Q: What is the target, and how does the starting design sit on it?

A: The target is a polyketide cyclase from Bacillales, possibly a single domain of it. All structures and binding outcomes here are computed, not measured.

Target: MAFAEYSVSIRKPVHEIFNFILNGENNKIWRPSVFAVKKETAGDIGFGTKFSQTMKGPFGKSISGDYEISSSETDKKISFKVISGPARPSGNYVFENDGDETQVTFSLSYKPSGLAKLMDPMINKQMQLETAMLVNVKKHLES

Starting binder: NEEEKEELLERYHYYVMMREENLFEKIEEVEKSSDENESIIEKKREVAKEAIESYKAIDKMEKIVKKRLKELEEEEEEENQ

Backbone model:
């Protein structure tokens, strides 16, 4: 089982941060690994909303990373699952309001099967790098 | 400076993604066969060896990246004094 998480404190109201992250089309602003992203489902963003997402891969190759919102608790938690690509982790954003600051925790988990279990340390490293990009949300919103 | 640190981390991230993607492709190839003959067993053994080698390569690269990040932080501190 591979797992990684990263936390950041952002000097903004929780509602502003929550809505910024909930809109997956904003991912290209704060995740340098994202090449393109688009909302594919109609209506308000919430349970069942799907985003088509393309990640930058080696040597200019694109990697598919489509995902679906699996739950949304306003100003508290967003859960999602990756539904395309080679690795399909699940993820969570947890929001804790503390006065003028909001603590945001971004976590990823992945349970490989078969020979992919040998890749746990590498998958862990990759997910550590992905979750650490959350610092860019802080940089963007506080700029 | 901050841009150099960001570029270094992105290149390291890309290196990790590259090694990971290569292994996933090889694992998928050997696991799509339902047969457990000697040839498939040997190929699975080779993939396992490569996974170990890839992690060692990533670990070595991480040490280089951490050393360079520390150097860039020291340069930044000198400029701010």
């Amino acid at each position: 089982m591979a797992f990684a998480e990263y936390s950041v404190s952002i000097r903004k109201p929780v509602h502003e941060i929550f809505n910024f992250i909930l809109n997956g089309e904003n991912n290209k602003i704060w995740r340098p690994s994202v090449f393109a992203v688009k909302k594919e489902t109609a209506g308000d963003i919430g349970f069942g909303t799907k985003f088509s997402q393309t990640m930058k891969g080696p040597f200019g190759k694109s990697i598919s990373g489509d995902y679906e919102i699996s739950s949304s608790e306003t100003d508290k938690k967003i859960s999602f699952k990756v539904i395309s690509g080679p690795a399909r982790p699940s993820g969570n954003y947890v929001f804790e309001n503390d006065g003028d600051e909001t603590q945001v925790t971004f976590s990823l988990s992945y349970k490989p099967s078969g020979l992919a279990k040998l890749m746990d340390p590498m998958i862990n490293k990759q997910m550590q790098l992905e979750t650490a990009m959350l610092v860019n949300v802080k940089k963007h919103l506080e700029s | 400076n901050e841009e150099e640190k960001e570029e270094l981390l992105e290149r390291y991230h890309y290196y990790v993604m590259m090694r990971e993607e290569n292994l996933f492709e090889k694992i998928e190839e050997v696991e799509k066969s339902s047969d457990e003959n000697e040839s498939i067993i040997e190929k699975k053994r080779e993939v396992a060896k490569e996974a170990i080698e890839s992690y060692k390569a990533i670990d070595k690269m991480e040490k280089i990246v951490k050393k360079r990040l520390k150097e860039l932080e020291e340069e930044e501190e000198e400029e701010n004094q």

The binder's first helix lies along the target's helical stretch from Leu115 to Glu130 and reaches Pro58 and Phe59. Its second helix meets target Leu115, Pro121, Met122 and Lys125.

Q: What does E6Q+Y14M do?

A: Binder Glu6 forms a salt bridge with target Lys139, and Tyr14 rests on target Gly57 and Pro58. The candidate ranks about level with the start, which stays. Gln6 only grazes Lys139, while Met14 meets target Lys56 and Gly57. Neither original side chain appears essential.

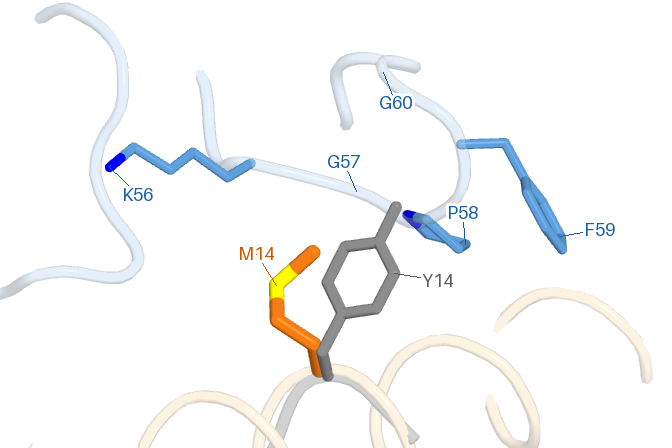
Y14M near Lys56, Gly57 and Pro58, with the old side chain gray, the new one orange and target residues blue. These views use one predicted model apiece and draw its polar contacts as dashes; the text counts only contacts that most of the models share.

Q: And M17L+E21K?

A: Binder Met17 brushes target Lys56, Ile63 and Gln126, and Glu21 leans on Ile63. Predicted binding is essentially unchanged, so neither mutation is kept. Leu17 settles against Gln126, and Lys21 retains the Ile63 contact despite its reversed charge.

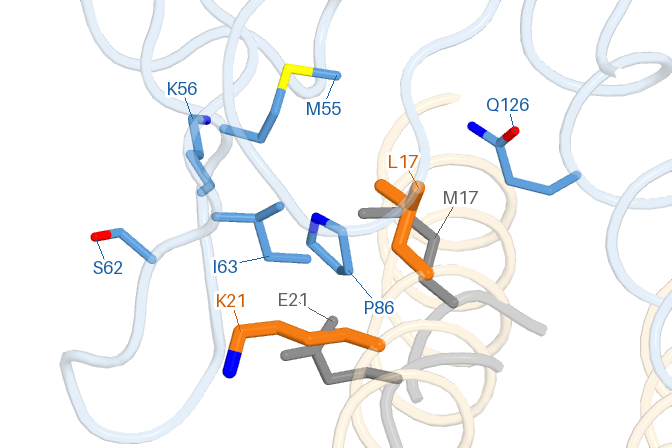
M17L+E21K with target Lys56, Ile63 and Gln126.

Q: How does E62P fare?

A: Binder Glu62 lies against target Lys125 and pairs with its charge. The calculation disfavors the mutation. Proline makes no lasting target contact, so the lost salt bridge is a likely cause, perhaps along with strain in the helix.

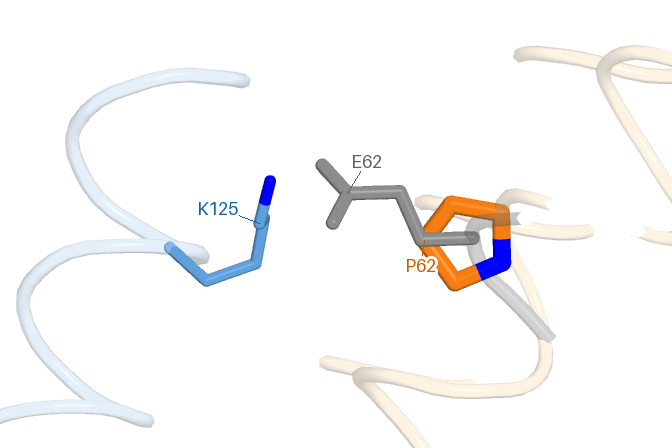
E62P beside target Lys125.

Q: What about M17L alone?

A: Met17, again, only skims the target. This candidate ranks worse. Leu17 contacts target Gln126 as before, which doesn't explain the drop. The comparison suggests that E21K offset a cost in the earlier pair.

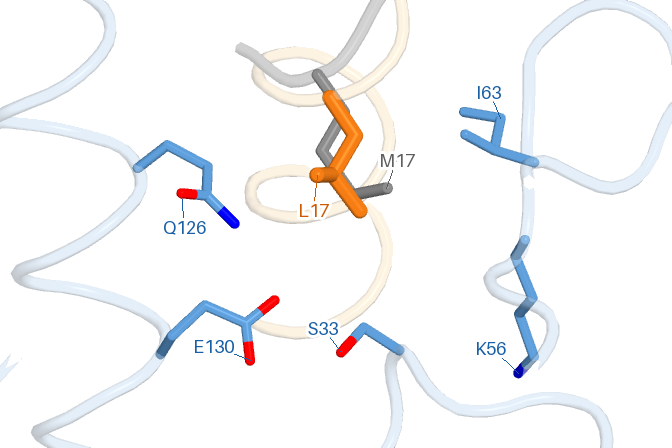
M17L among target Lys56, Ile63 and Gln126.

Q: What happens with E2L+E31S?

A: Binder Glu2 makes a salt bridge with target Lys139, while Glu31 touches target Leu115 and hydrogen-bonds to its backbone. The pair is predicted to bind worse. Neither replacement holds a contact, and the binder sits differently, possibly because it loses anchors at both ends of its first helix.

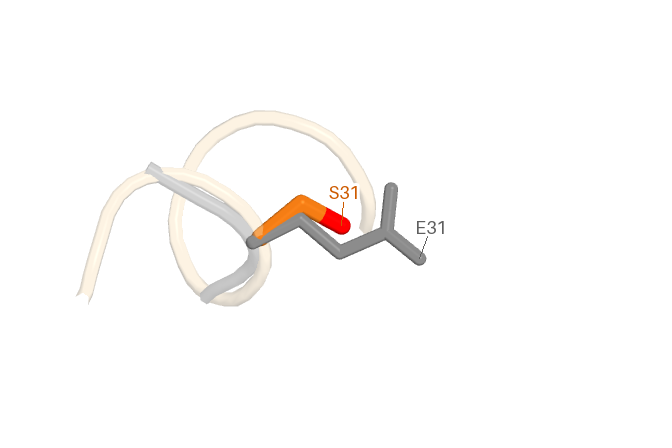
E31S, with the old binder overlaid on the new pose and no target residue near enough to draw.

Q: And E20D+E31S?

A: Besides Glu31, this replaces binder Glu20, which lies against target Met119, Ile123 and Gln126 and hydrogen-bonds to the Ile123 backbone. It ranks far worse, with no reliable placement on the target. Aspartate may be too short for this site, though the two mutations cannot be separated.

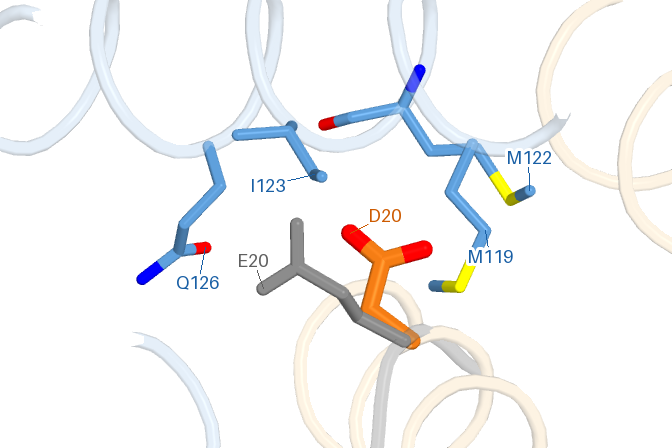
E20D overlaid on the earlier pose, with target Met119, Met122, Ile123 and Gln126.

Q: What does E62I give?

A: This again replaces the binder glutamate paired with target Lys125. It is strongly disfavored, and the binding mode becomes uncertain. Isoleucine and proline both lack the negative charge, which points to the salt bridge, although why isoleucine costs more is unexplained.

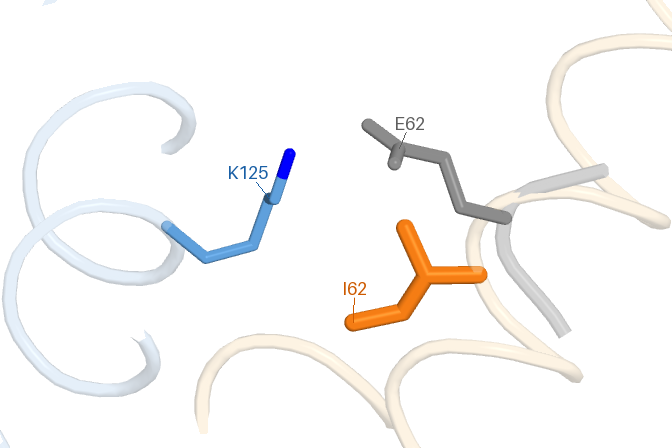
E62I overlaid on the earlier pose, beside target Lys125.

Q: How about Y12N+F24D?

A: Binder Tyr12 covers target Leu129, and Phe24 nestles among target Pro86, Ala87, Tyr110, Met119 and Ile123. Predicted binding is far worse, and no convincing complex emerges. Burying a charge in that hydrophobic pocket is probably costly, but losing the tyrosine may also contribute.

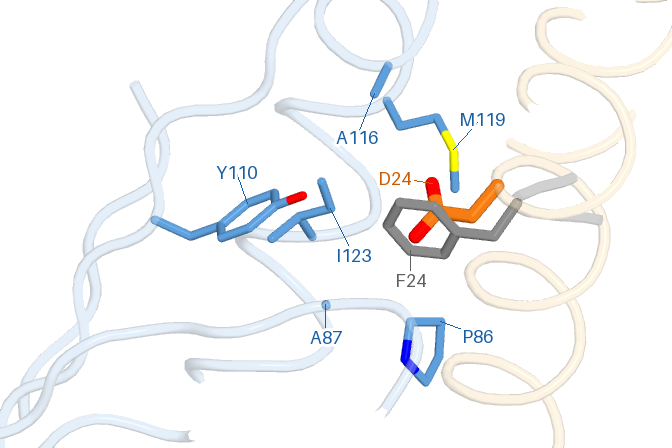
F24D overlaid on the earlier pose, with target Pro86, Ala87, Tyr110, Met119 and Ile123.

Q: And A51Q+I58T?

A: Binder Ala51 lightly touches target Leu118 and Met122, and Ile58 presses on Met122. The candidate ranks much worse and cannot be placed with confidence. Glutamine may crowd a tight spot, or threonine may offer the methionine too little nonpolar surface.

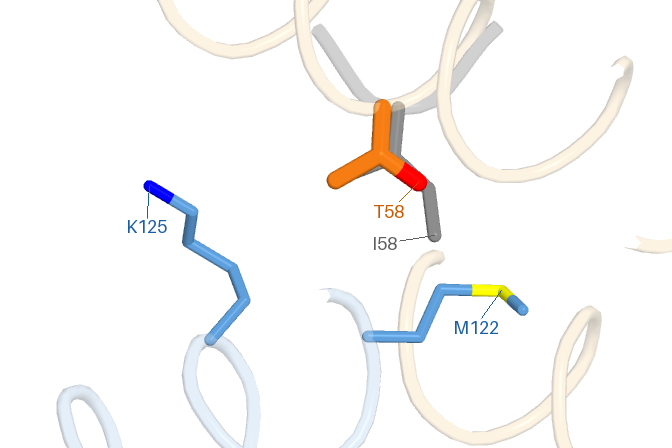
I58T overlaid on the earlier pose, near target Met122 and Lys125.

Q: What comes of E20L?

A: Binder Glu20 has its contacts with target Met119, Ile123 and Gln126, including the backbone hydrogen bond. The calculation shows no real preference, so the start remains the best design so far. Leu20 fits against target Met122, Ile123 and Gln126, suggesting that nonpolar contact can replace the hydrogen bond.

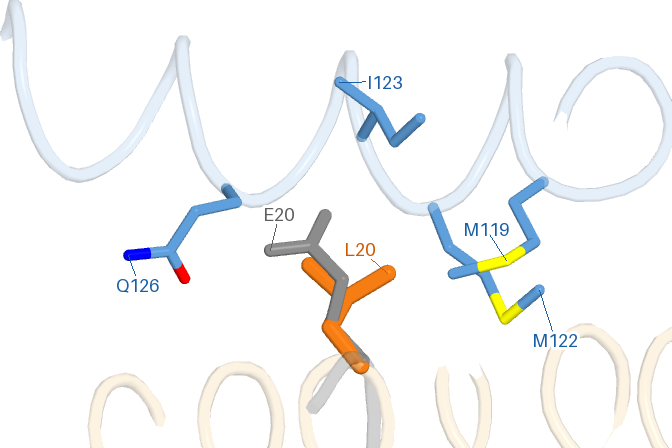
E20L with target Met119, Met122, Ile123 and Gln126.

Q: What about Y55Q+E74A?

A: Binder Tyr55 sits on target Pro121 and Met122, while Glu74 has no regular target contact. This candidate is predicted to bind better and becomes the best design so far. Gln55 keeps both contacts and adds a hydrogen bond to the Met122 backbone. That is a plausible cause, although Ala74, still off the interface, could help by stabilizing its helix.

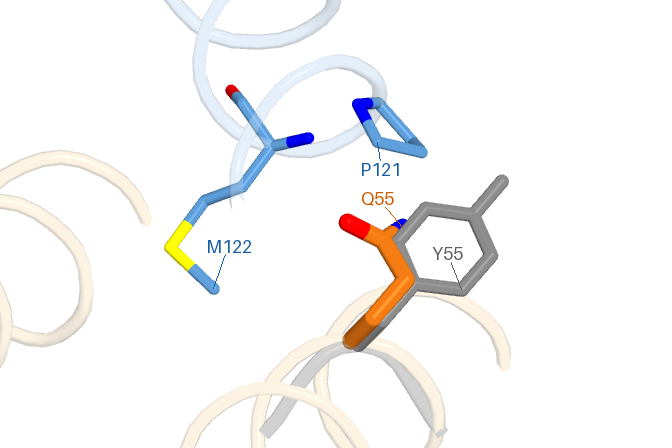
Y55Q against target Pro121 and Met122.

Q: On that design, what does L23V+K44N do?

A: Binder Leu23 touches target Met119 and Met122, and Lys44 lies along target Leu115. The pair ranks far worse and is dropped. Val23 still reaches both methionines, but Asn44 hardly meets Leu115, and binder Glu31 loses its hold there too. The shorter side chains probably loosen this end of the interface.

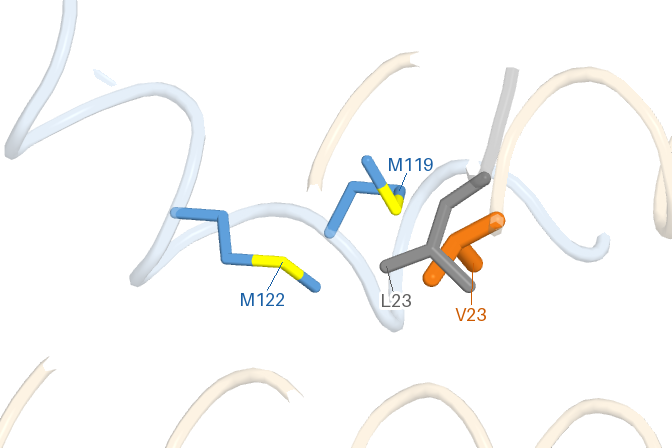
L23V with target Met119 and Met122.

Q: And Y14I?

A: Binder Tyr14 now rests on target Gly57 and Pro58 and hydrogen-bonds to the backbone of Gly57 and Phe59. The ranking hardly moves, so tyrosine stays. Ile14 touches only Pro58, while binder Glu10 gains a salt bridge with target Lys56, which may compensate.

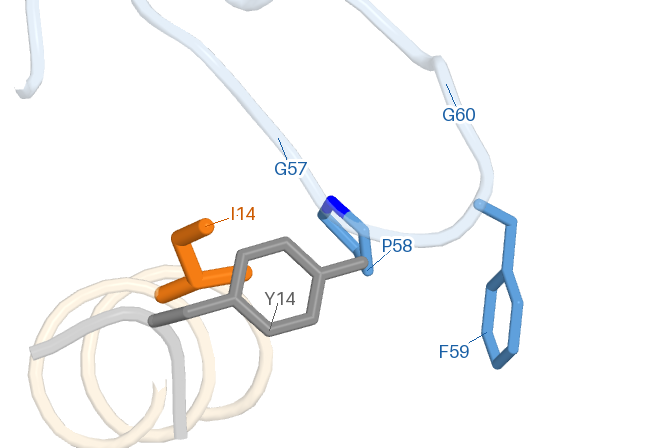
Y14I beside target Gly57, Pro58 and Phe59.

Q: How does V16I turn out?

A: Binder Val16 contacts target Lys125, Gln126 and Leu129. The mutation is favored and joins the best design so far. Ile16 keeps Lys125 and Gln126 but not Leu129, and binder His13, Glu20 and Val47 gain contacts. The extra carbon may seat the helices more snugly.

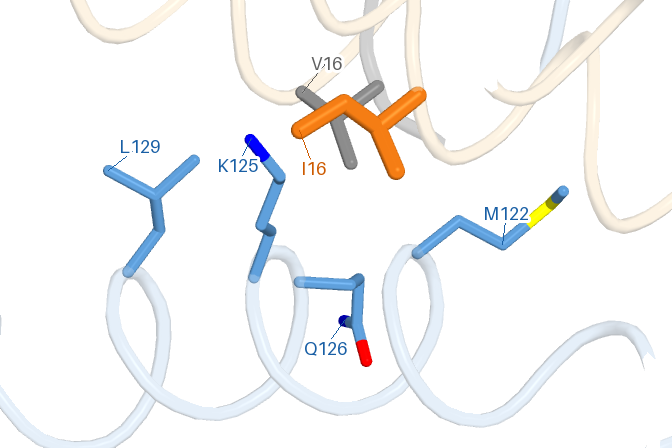
V16I with target Lys125, Gln126 and Leu129.

Q: What about I58Y+D59Q?

A: Binder Ile58 lies against target Met122 and Lys125, and Asp59 now forms a salt bridge with that lysine. The candidate is predicted to bind far worse and is discarded. Tyr58 additionally reaches target Pro121, but Gln59 makes no stable contact, and binder Glu2 loses target Lys139. The missing charge, the bulky ring or both may be responsible.

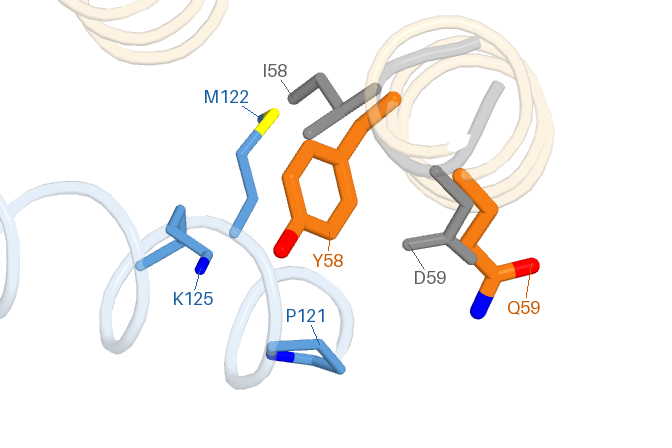
I58Y+D59Q near target Pro121, Met122 and Lys125.

Q: And Y14M+E20M?

A: Binder Tyr14 touches target Lys56, Gly57 and Pro58 and makes its backbone hydrogen bonds, while Glu20 sits among target Met119, Met122, Ile123 and Gln126. The pair ranks better and is kept. Met14 retains only Gly57, neighboring Met17 gains Pro58, and Met20 keeps all of Glu20's partners. A long, uncharged side chain plausibly suits this largely hydrophobic site, but neither mutation is seen alone.

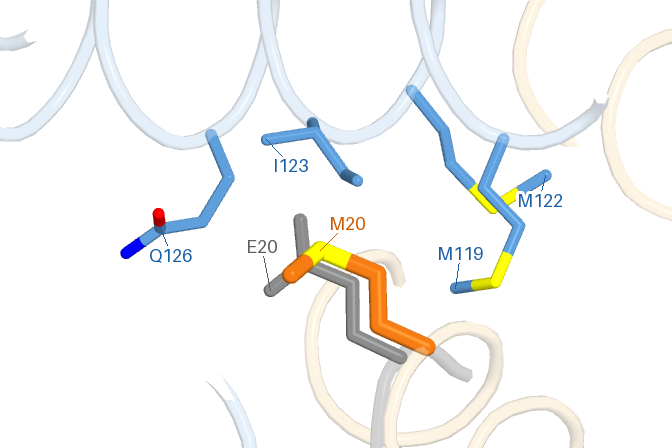
E20M among target Met119, Met122, Ile123 and Gln126.

Q: Which design is best overall?

A: That one, carrying Y14M+V16I+E20M+Y55Q+E74A. It ranks far better than the start, and its interface is confidently predicted.

Final binder: NEEEKEELLERYHMYIMMRMENLFEKIEEVEKSSDENESIIEKKREVAKEAIESQKAIDKMEKIVKKRLKELEAEEEEENQ

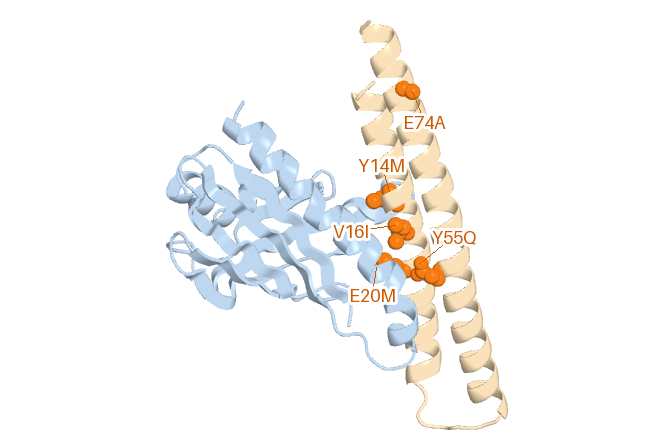
The final complex, with the target pale blue, the binder pale orange and mutated side chains as orange spheres.

Q: What does this target want from a binder?

A: The predictions favor hydrophobic cover for the target's helical face from Leu115 to Ile123, supplied by binder Met20, Leu23, Phe24, Ile27 and Ile58, with Ile16 against target Lys125 and Gln126. Polar partners line the edges: binder Gln55 and Glu31 bond to the target backbone, and acidic Asp59 and Glu62 meet target Lys125. Binder position 14 seems tolerant.

The calculation disfavors replacing Glu62 with proline or isoleucine, and leucine alone at position 17. On the weaker evidence of paired mutations, it also argues against aspartate at 20 or 24, shorter side chains at 23, 31 or 44, and threonine or tyrosine at 58.